# Side-chain replacements in an antibody Fv modelled against a bacterial protein

The target is a bacterial pyridoxamine 5'-phosphate oxidase N-terminal domain-containing protein: MSDLKRRIFDVAKELQLINVATITADGKPWVRYVMAKADSDLVFRFCTSLGSRKVDHIKKTPYVHISMGVANFETAKNWLQVQASAEVSMDRKERHSFWFDELKNYFSGPDDPDYCIVIARPSRIEFGTMGSMVPEVWEAGR

The starting antibody Fv has these heavy and light chains: VH: EVQLVESGGGLVQPKGSLKLSCAASGFIFINHSMNWVRQAPGKGLEWVARIYNPFDDYVTYYADSVKDRFTISRDDSQSMLYLQMNNLKTEDTAMYYCVRNFSRYWGQGTSVTVSS VL: DIQMTQSPASLSASVGETVTITCRASGNIDDNVAWFQQKQGKSPQLLVYNADYRLDGVPSRFSGSGSGTQYSLKINSLQPEDFGSYYCQHPTADSITFGGGTKLEIK

Backbone model:
């Protein structure tokens, strides 16, 4: 793992609240909060309801943008801007692997027919650092 | 245990109005979208309306057959779903079901008859 | 909007027979289809979702299959409790579409 890839993973590896933008049917950005994390290959995952608007957006236009890493101005150090392609998965392994106990407030269990996982595979990630004027860039396939 | 209990059905004349209610319990109501689905006697299932939770801005959608006549609403403080039905027609005669999200949890239904 | 065409509209079969009910979507729905059973006088009950995932507690004689625009519910070795109506369903963010239904009657 390159030094930049490792530092991106360190920001994204723990489950956290992030913003994900989708593209509406009429080509406009639409953003909401989701709980997400990335694996060591920098594949991002978040859970959602299969009947949600974001799922419909992704099925029609399979690109998302993710911003993450900042909770408040006083503690901001590093952040990510992630350009990714996305797919909606009902795969049993994906759903069971992502499951955490707080999700019982939303779904009856990891086999709930409303519960799905969005898998976002980045083409480009910008790694920002507080006090730096230029982000470091990671690109898939490099 | 998830429970959905509909009420407010009955006999009503054409062009009349009726308000249906669904009392929800056993889950955190504000985390879920809610739907009304109906079934005319001897016929199939027909989706009527959907209302999202506050996290999707309470956005509503309606079947074309009821658009501009029916209004779906919710009271999150009381865990209640509503369907205000105006300008009723005989083809609105059906059993009306309250459905959480889209699939697993259905109420028992409340019967609406629109007849002269 | 996606339309769901379900067939047959009615079906008579004997206990022990195997039956298949089909739904055709007017466009690709990427396995986003559920199957419901409705017994006389009861609310619909979910059997299968995402085309072929059987809900816990549903007997193994029920199976879903298909891809793209063509989906099926198969009931192997029919039991007396299996007669009733069956519906396919395709939900989206802005609507829920049901097939027209199949009434399964015991011969």
């Amino acid at each position: 793992m390159s030094d930049l890839k490792r530092r991106i993973f360190d920001v994204a590896k723990e489950l956290q609240l992030i913003n994900v933008a989708t593209i509406t049917a009429d080509g406009k950005p639409w953003v909401r909060y989701v709980m997400a994390k990335a694996d060591s290959d920098l594949v991002f995952r978040f859970c959602t309801s299969l009947g949600s608007r974001k799922v419909d957006h992704i099925k029609k236009t399979p690109y998302v943008h993710i911003s993450m890493g900042v909770a408040n101005f006083e503690t901001a150090k590093n952040w990510l801007q992630v350009q990714a392609s996305a797919e909606v998965s009902m795969d049993r392994k994906e759903r069971h692997s992502f499951w955490f106990d707080e999700l019982k407030n939303y779904f009856s269990g990891p086999d709930d027919p409303d519960y799905c996982i969005v898998i976002a595979r980045p083409s480009r990630i910008e790694f920002g650092t507080m006090g730096s004027m230029v982000p470091e860039v990671w690109e898939a396939g490099r | 245990e998830v429970q959905l209990v509909e009420s407010g059905g009955g006999l009503v004349q054409p062009k009349g109005s009726l308000k249906l209610s669904c009392a929800a319990s056993g889950f955190i109501f504000i985390n879920h979208s809610m739907n009304w689905v109906r079934q005319a006697p001897g016929k199939g299932l027909e989706w009527v309306a959907r209302i999202y939770n506050p996290f999707d801005d309470y956005v509503t959608y309606y079947a074309d057959s009821v658009k501009d006549r029916f209004t779906i609403s919710r009271d999150d403080s009381q865990s209640m779903l509503y369907l205000q039905m105006n300008n009723l027609k005989t083809e609105d005669t059906a059993m009306y079901y309250c459905v959480r999200n889209f699939s697993r949890y259905w109420g028992q239904g409340t019967s609406v008859t629109v007849s002269s | 909007d996606i339309q769901m065409t379900q067939s047959p509209a009615s079906l008579s079969a004997s206990v022990g027979e195997t039956v298949t009910i089909t739904c055709r979507a007017s466009g690709n729905i990427d396995d986003n289809v559920a199957w419901f059973q409705q017994k006389q006088g009861k609310s619909p009950q979910l059997l299968v979702y995402n085309a072929d995932y059987r809900l816990d507690g549903v007997p193994s004689r029920f199976s879903g299959s298909g891809s793209g625009t063509q989906y099926s519910l198969k009931i192997n070795s029919l039991q007396p409790e299996d007669f009733g109506s069956y519906y396919c369903q395709h939900p989206t963010a802005d609507s829920i579409t049901f097939g027209g239904g199949t009434k399964l009657e015991i011969k």

The site includes the target's L50–R53 stretch, D56 and K59, a patch formed by M90, R92 and R95, the helical pair N105 and Y106, and a loop bearing D111, P113 and D114. Antibody residues are marked heavy or light and numbered sequentially along each chain.

Every structure and every verdict on binding here is computed rather than measured. Each variant is built on, and compared with, the best design so far, called the template.

## The heavy-chain loops and light Y49

Is the heavy N101G + R104A variant predicted to bind more strongly than the starting template? No, more weakly. In the template's CDR-H3, N101 lies against target D114 and hydrogen-bonds to it, while R104 bonds to target S108. Glycine and alanine cannot make these side-chain bonds, a plausible cause, although the variant yields no reliable model to inspect.

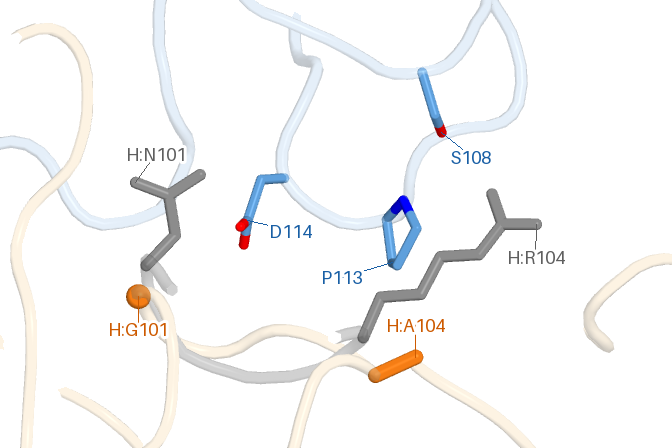
Heavy N101G + R104A near target S108, P113 and D114, with old side chains gray, new ones orange and target residues blue. These views use one predicted model apiece and draw its polar contacts as dashes; the text counts only contacts that most of the models share.

What should heavy N31S + heavy Y52V + light Y49L do to target engagement? Probably weaken it greatly. Heavy N31 and Y52 hydrogen-bond to the backbone of target N105 and G51, respectively. Light Y49, a framework residue, touches target M90, R95 and P113 and bonds to R95 and the D111 backbone. Leucine offers neither its ring nor its hydroxyl, but with no dependable pose the cost cannot be apportioned.

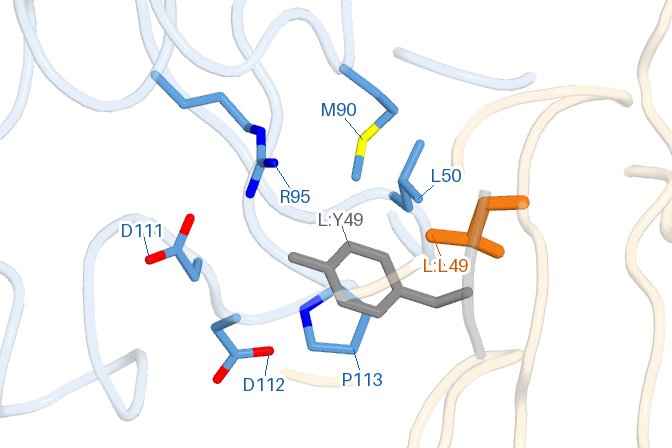
Light Y49L near target M90, R95, D111 and P113.

Is heavy N31Y + Y52H + F102L expected to gain affinity? Yes, by a large margin, and it becomes the template. Y31 in CDR-H1 trades a backbone hydrogen bond for contact with both target N105 and Y106. H52 merely grazes target G51, while L102 keeps the contacts with target L50 and D114 and adds G51. Heavy D56 and light A93 also gain bonds to target R53 and D56, respectively. Better overall fit may explain the gain, though no replacement can claim it alone.

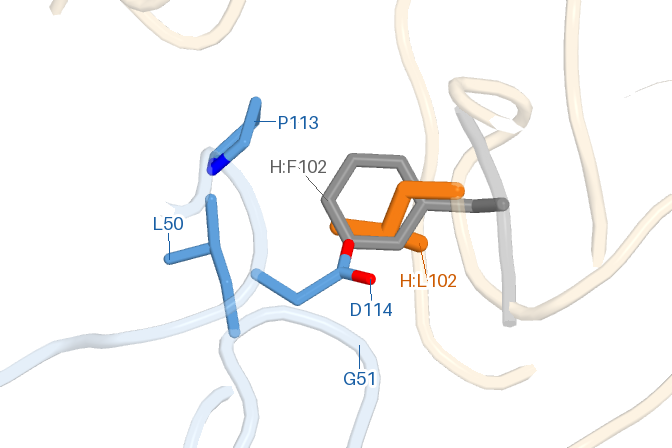
Heavy F102L beside target L50, G51, P113 and D114.

## Around target R53 and M90

If heavy D57E + heavy L102F + light Y53T were made, would modelled binding suffer? Yes, it would. Heavy E57 preserves a salt bridge to target R53, and heavy F102 touches the same residues as leucine. In CDR-L2, however, Y53 covered target M90, R92 and R95 and bonded to the M90 backbone, whereas the short threonine only brushes R95. That loss is a likely contributor, along with heavy N101 losing its bond to target D114.

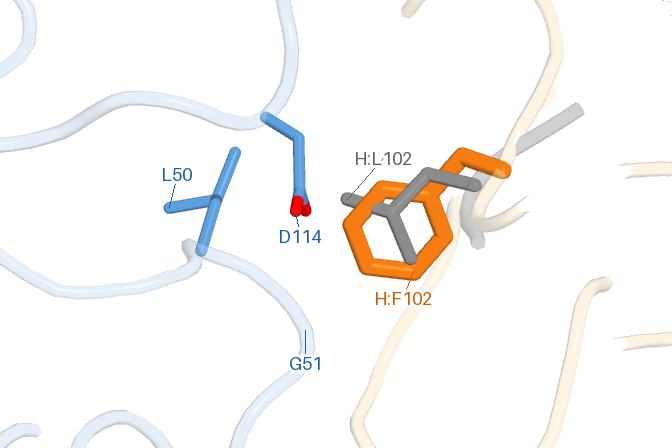
Heavy L102F beside target L50, G51 and D114.

Is the heavy D56Q + light Y53V variant a stronger predicted binder than the template? No, it is far weaker and has no trustworthy pose. Heavy D56 in CDR-H2 holds target R53 through a salt bridge and backbone hydrogen bonds. Glutamine removes the charge, while valine removes the ring over target M90. Either change could be responsible.

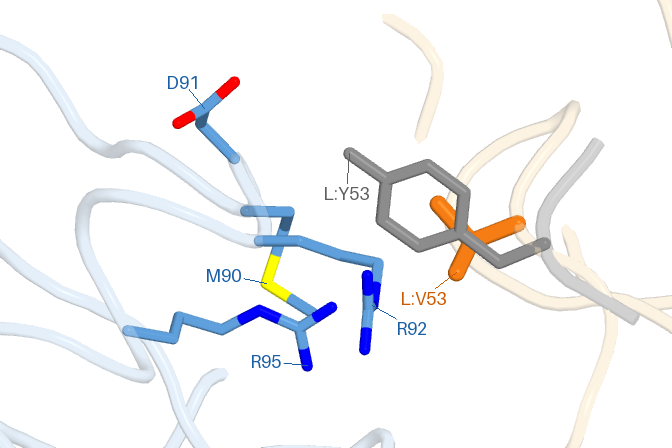
Light Y53V near target M90, R92 and R95.

How is light Y53Q + L55Y + D94N likely to affect engagement? It probably weakens it. Q53 retains the bond to the target M90 backbone and adds one to R95, but loses the ring's packing. Y55 makes fuller contact with target P113, and N94 removes a negative charge near target D56. Since those look helpful, the result suggests that hydrogen bonds are a poor substitute for the ring at light 53.

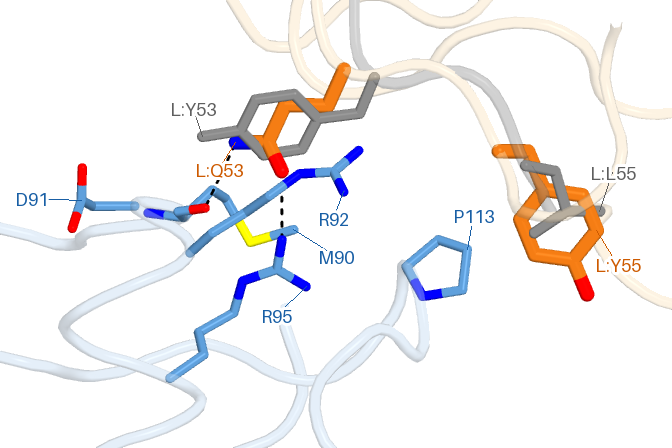
Light Y53Q + L55Y near target M90, R92, R95 and P113.

Does light Y49A + N50Y raise predicted affinity? No, it reduces it sharply, and no pose can be assigned with confidence. Alanine gives up the bonds Y49 makes to target R95 and D111, together with most of its surface. N50 already rests against target M90, so tyrosine there might be crowded. An aromatic ring one position along does not appear to compensate.

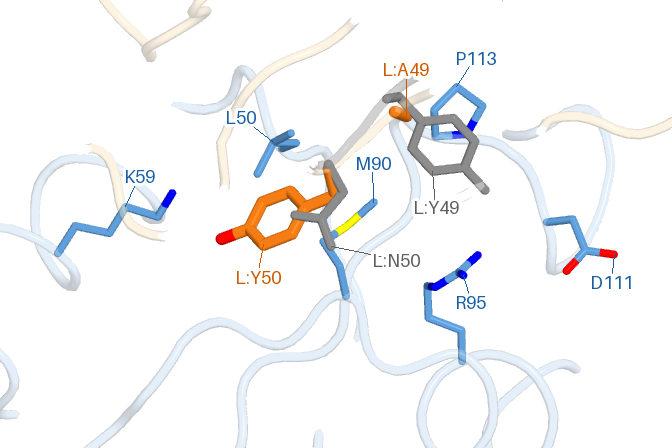
Light Y49A + N50Y near target M90, R95, D111 and P113.

## The CDR3 loops and their neighbors

Would heavy I28L + light A93G hurt computed binding? Yes. Heavy L28 still meets target N105. G93 in CDR-L3 keeps its backbone bond to target D56 but loses alanine's packing against R53 and D56. Heavy Y31 also parts from target N105, and heavy L102 from L50 and G51. New contacts by light Y49 and T92 seem insufficient to offset this looser fit.

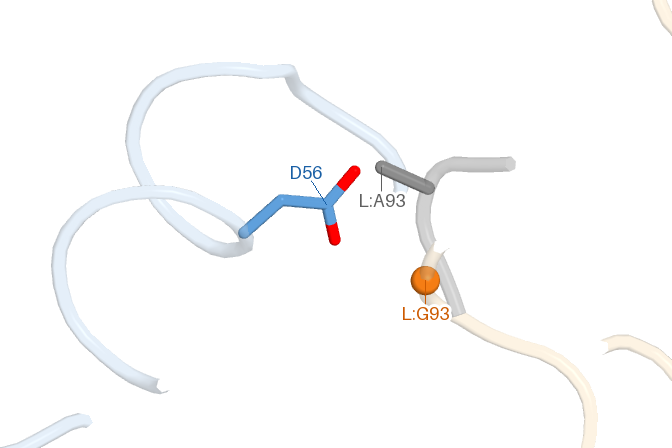
Light A93G beside target D56, with the old binder laid onto the new pose.

Is heavy S33D + R104T predicted to bind more strongly than the template? Yes, and both replacements are carried forward. T104 stays against target P113 and hydrogen-bonds to D114, where arginine had bonded to S108. D33 comes just within reach of target G51, and heavy L102 loses contact with D114. A compact hydroxyl donor may suit that acidic residue, though the two replacements are not tested separately.

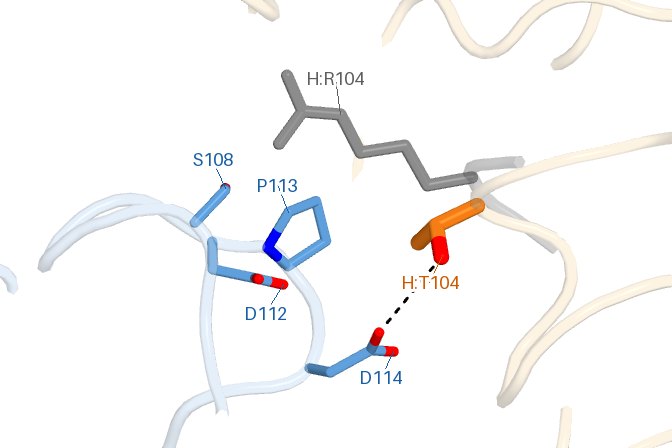
Heavy R104T near target S108, P113 and D114.

What follows for engagement from heavy T104H + light A93E? It probably weakens. Heavy H104 still touches target P113 but lacks the bond to D114. Light E93 loses the backbone bond to target D56 and the contact with R53, and sets its carboxylate near that same aspartate. The lost bonds and like-charge repulsion could each contribute, despite small gains by light Y49 and Y53.

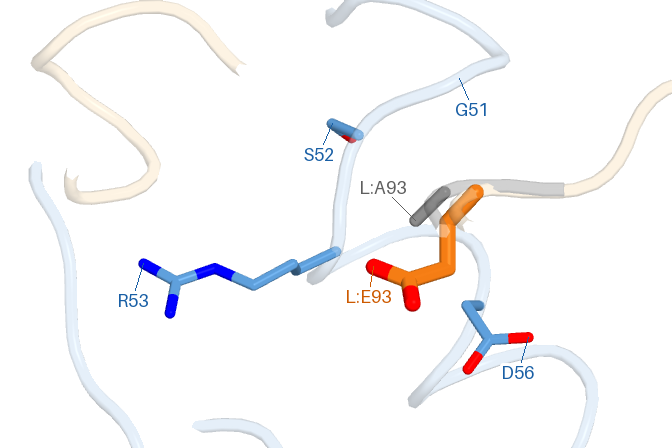
Light A93E near target R53 and D56.

Is heavy P54I + light D94S a predicted gain in affinity? Yes, and this variant is the new template. Light S94 removes a negative charge near target D56, which should ease repulsion. Heavy 54 makes no lasting target contact as either residue, but its neighbor F55 now reaches target Y106, perhaps because CDR-H2 settles differently without proline. The earlier variant containing light D94N also removed that charge yet lost ground, so neutralizing it is no guarantee.

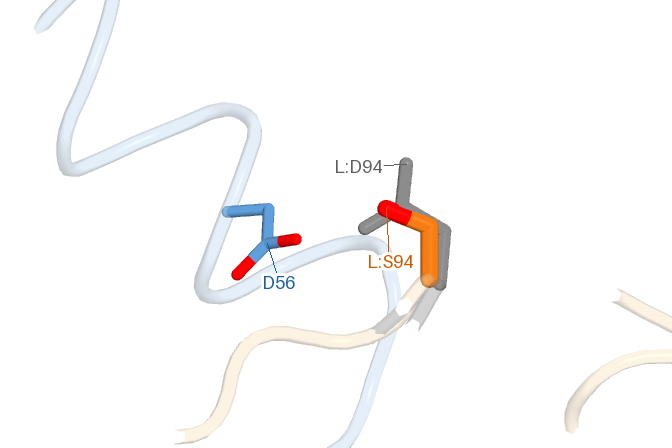
Light D94S beside target D56.

If heavy Y31R + F55L + L102Y were made, would modelled binding suffer? Yes, severely. R31 keeps target Y106 but loses N105, and L55 no longer reaches Y106. Y102 leaves target L50 and G51, instead touching D114 and bonding to the P113 backbone. Meanwhile heavy N101 loses its bond to D114 and heavy T104 its contact with P113. One reading is that the larger tyrosine displaces its CDR-H3 neighbors while the aromatic cover on Y106 is stripped away.

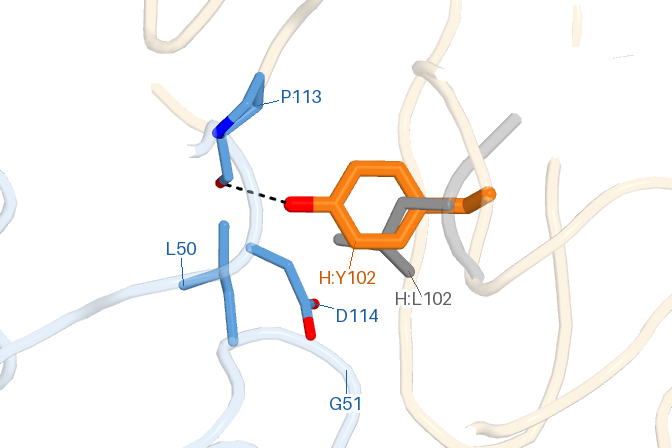
Heavy L102Y near target L50, G51, P113 and D114.

## CDR-H2 and CDR-L2

Does heavy D56L + light N50T make a stronger predicted binder than the template? No, a much weaker one, without a credible pose. Leucine is close to aspartate in shape but cannot form the salt bridge to target R53. The branched threonine may also disturb light 50's contact with target M90, so the lost charge is a suspect rather than a proven cause.

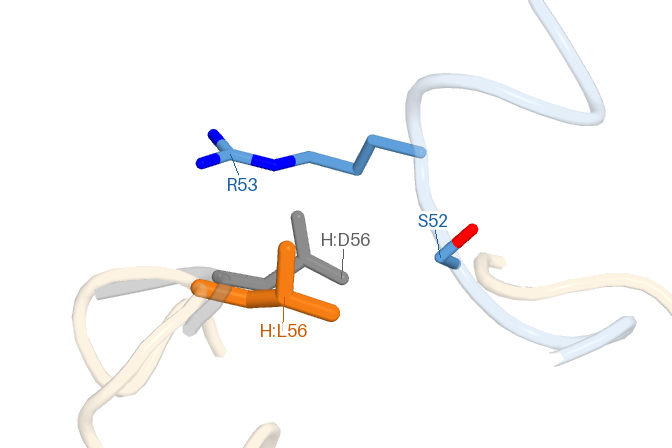
Heavy D56L near target S52 and R53, with the variant laid onto the earlier design's pose.

How should engagement respond to heavy D57F + light N32D + light R54L? Probably with no real change, so the template stays. Heavy F57 gives up the salt bridge to target R53, while light D32 in CDR-L1 forms one with target K59. Light 54 remains marginal to target R92, and light Y49 loses its bond to R95. The gains and losses may cancel, or these contacts may each be worth little.

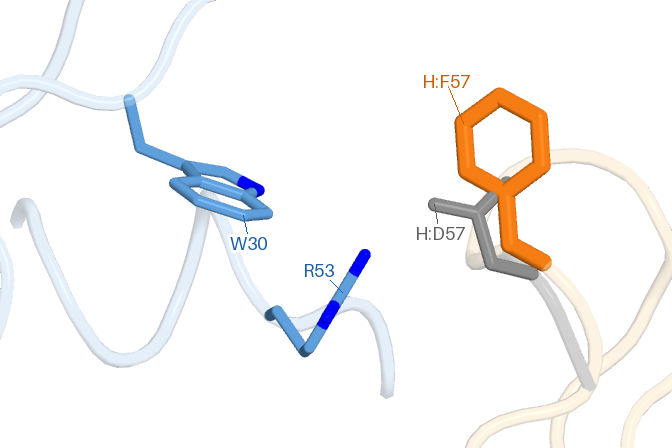
Heavy D57F near target W30 and R53.

Is heavy H52Y + D56G expected to improve affinity? No, it lowers it greatly. Y52 recovers its bond to the target G51 backbone and its contact with R53. G56 retains only a backbone bond to R53, losing the salt bridge and the packing against target S52 and R53. The missing aspartate is the likelier cause, although the return to tyrosine also undoes part of an earlier gain.

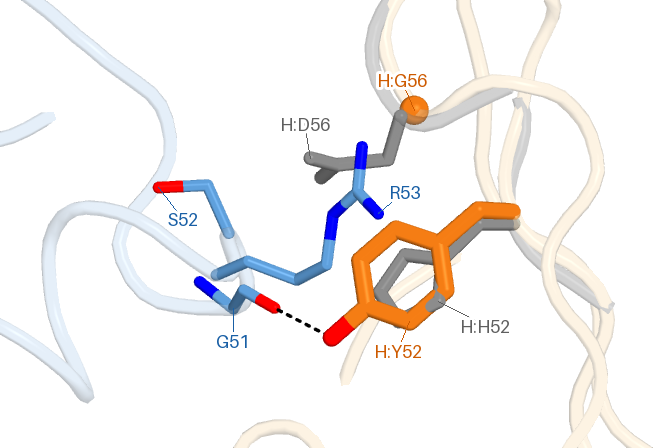
Heavy H52Y + D56G beside target G51, S52 and R53.

Would heavy D56Y + V59Q + N101D harm predicted binding? Yes, greatly, and the modelled pose is unreliable. Y56 puts a bulky neutral ring where aspartate paired with target R53. D101 replaces a hydrogen-bond donor with a charge that should repel target D114. V59 had only slight contact with R53, making the other replacements the more plausible culprits.

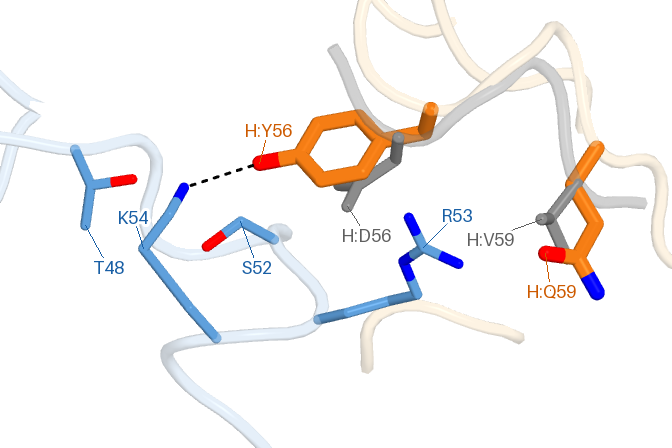
Heavy D56Y + V59Q near target S52, R53 and K54.

Is the heavy I28V + light Y53F + light L55I variant a stronger predicted binder than the template? No, it is about equivalent and is not kept. Heavy V28 has less contact with target N105, and light 55 stays at the fringe of target P113. Light F53 loses the bond to the target M90 backbone but still lies against M90 and R92, suggesting that the ring matters more than its hydroxyl.

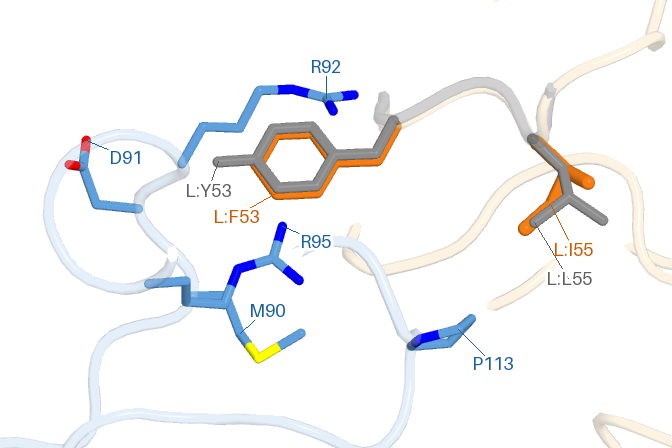
Light Y53F + L55I near target M90, R92, R95 and P113.

## What the target wants

The best design carries heavy N31Y + S33D + Y52H + P54I + F102L + R104T and light D94S. It has a confidently modelled interface and is predicted to bind far better than the start.

Its sequences are: VH: EVQLVESGGGLVQPKGSLKLSCAASGFIFIYHDMNWVRQAPGKGLEWVARIHNIFDDYVTYYADSVKDRFTISRDDSQSMLYLQMNNLKTEDTAMYYCVRNLSTYWGQGTSVTVSS VL: DIQMTQSPASLSASVGETVTITCRASGNIDDNVAWFQQKQGKSPQLLVYNADYRLDGVPSRFSGSGSGTQYSLKINSLQPEDFGSYYCQHPTASSITFGGGTKLEIK

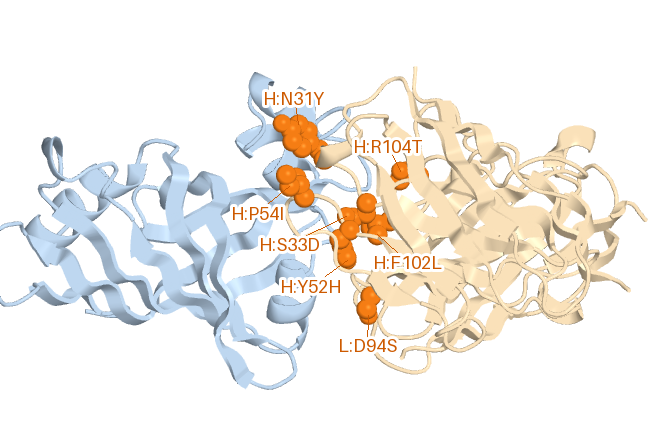
The final complex, with the target pale blue, the binder pale orange and side chains that differ from the start as orange spheres.

Because replacements came in groups, these preferences are inferences. The predictions favor aspartate at heavy 56, paired with target R53: every variant replacing it fares far worse, whereas the salt bridge from heavy D57 seems negotiable. Around target M90, they favor tyrosine at light 49, asparagine at light 50 and an aromatic ring at light 53. Target N105 and Y106 appear best served by heavy Y31, supported by heavy I28 and F55.

In CDR-H3, the predictions favor asparagine at 101 bonding to target D114, leucine at 102 against target L50 and G51, and a compact threonine at 104 beside target P113. Near target D56, they favor small neutral residues, light A93 and S94. They argue against acidic side chains facing target D56 or D114, a tyrosine at heavy 102, and trading the rings at light 49 and 53 for smaller side chains, even ones that add a hydrogen bond.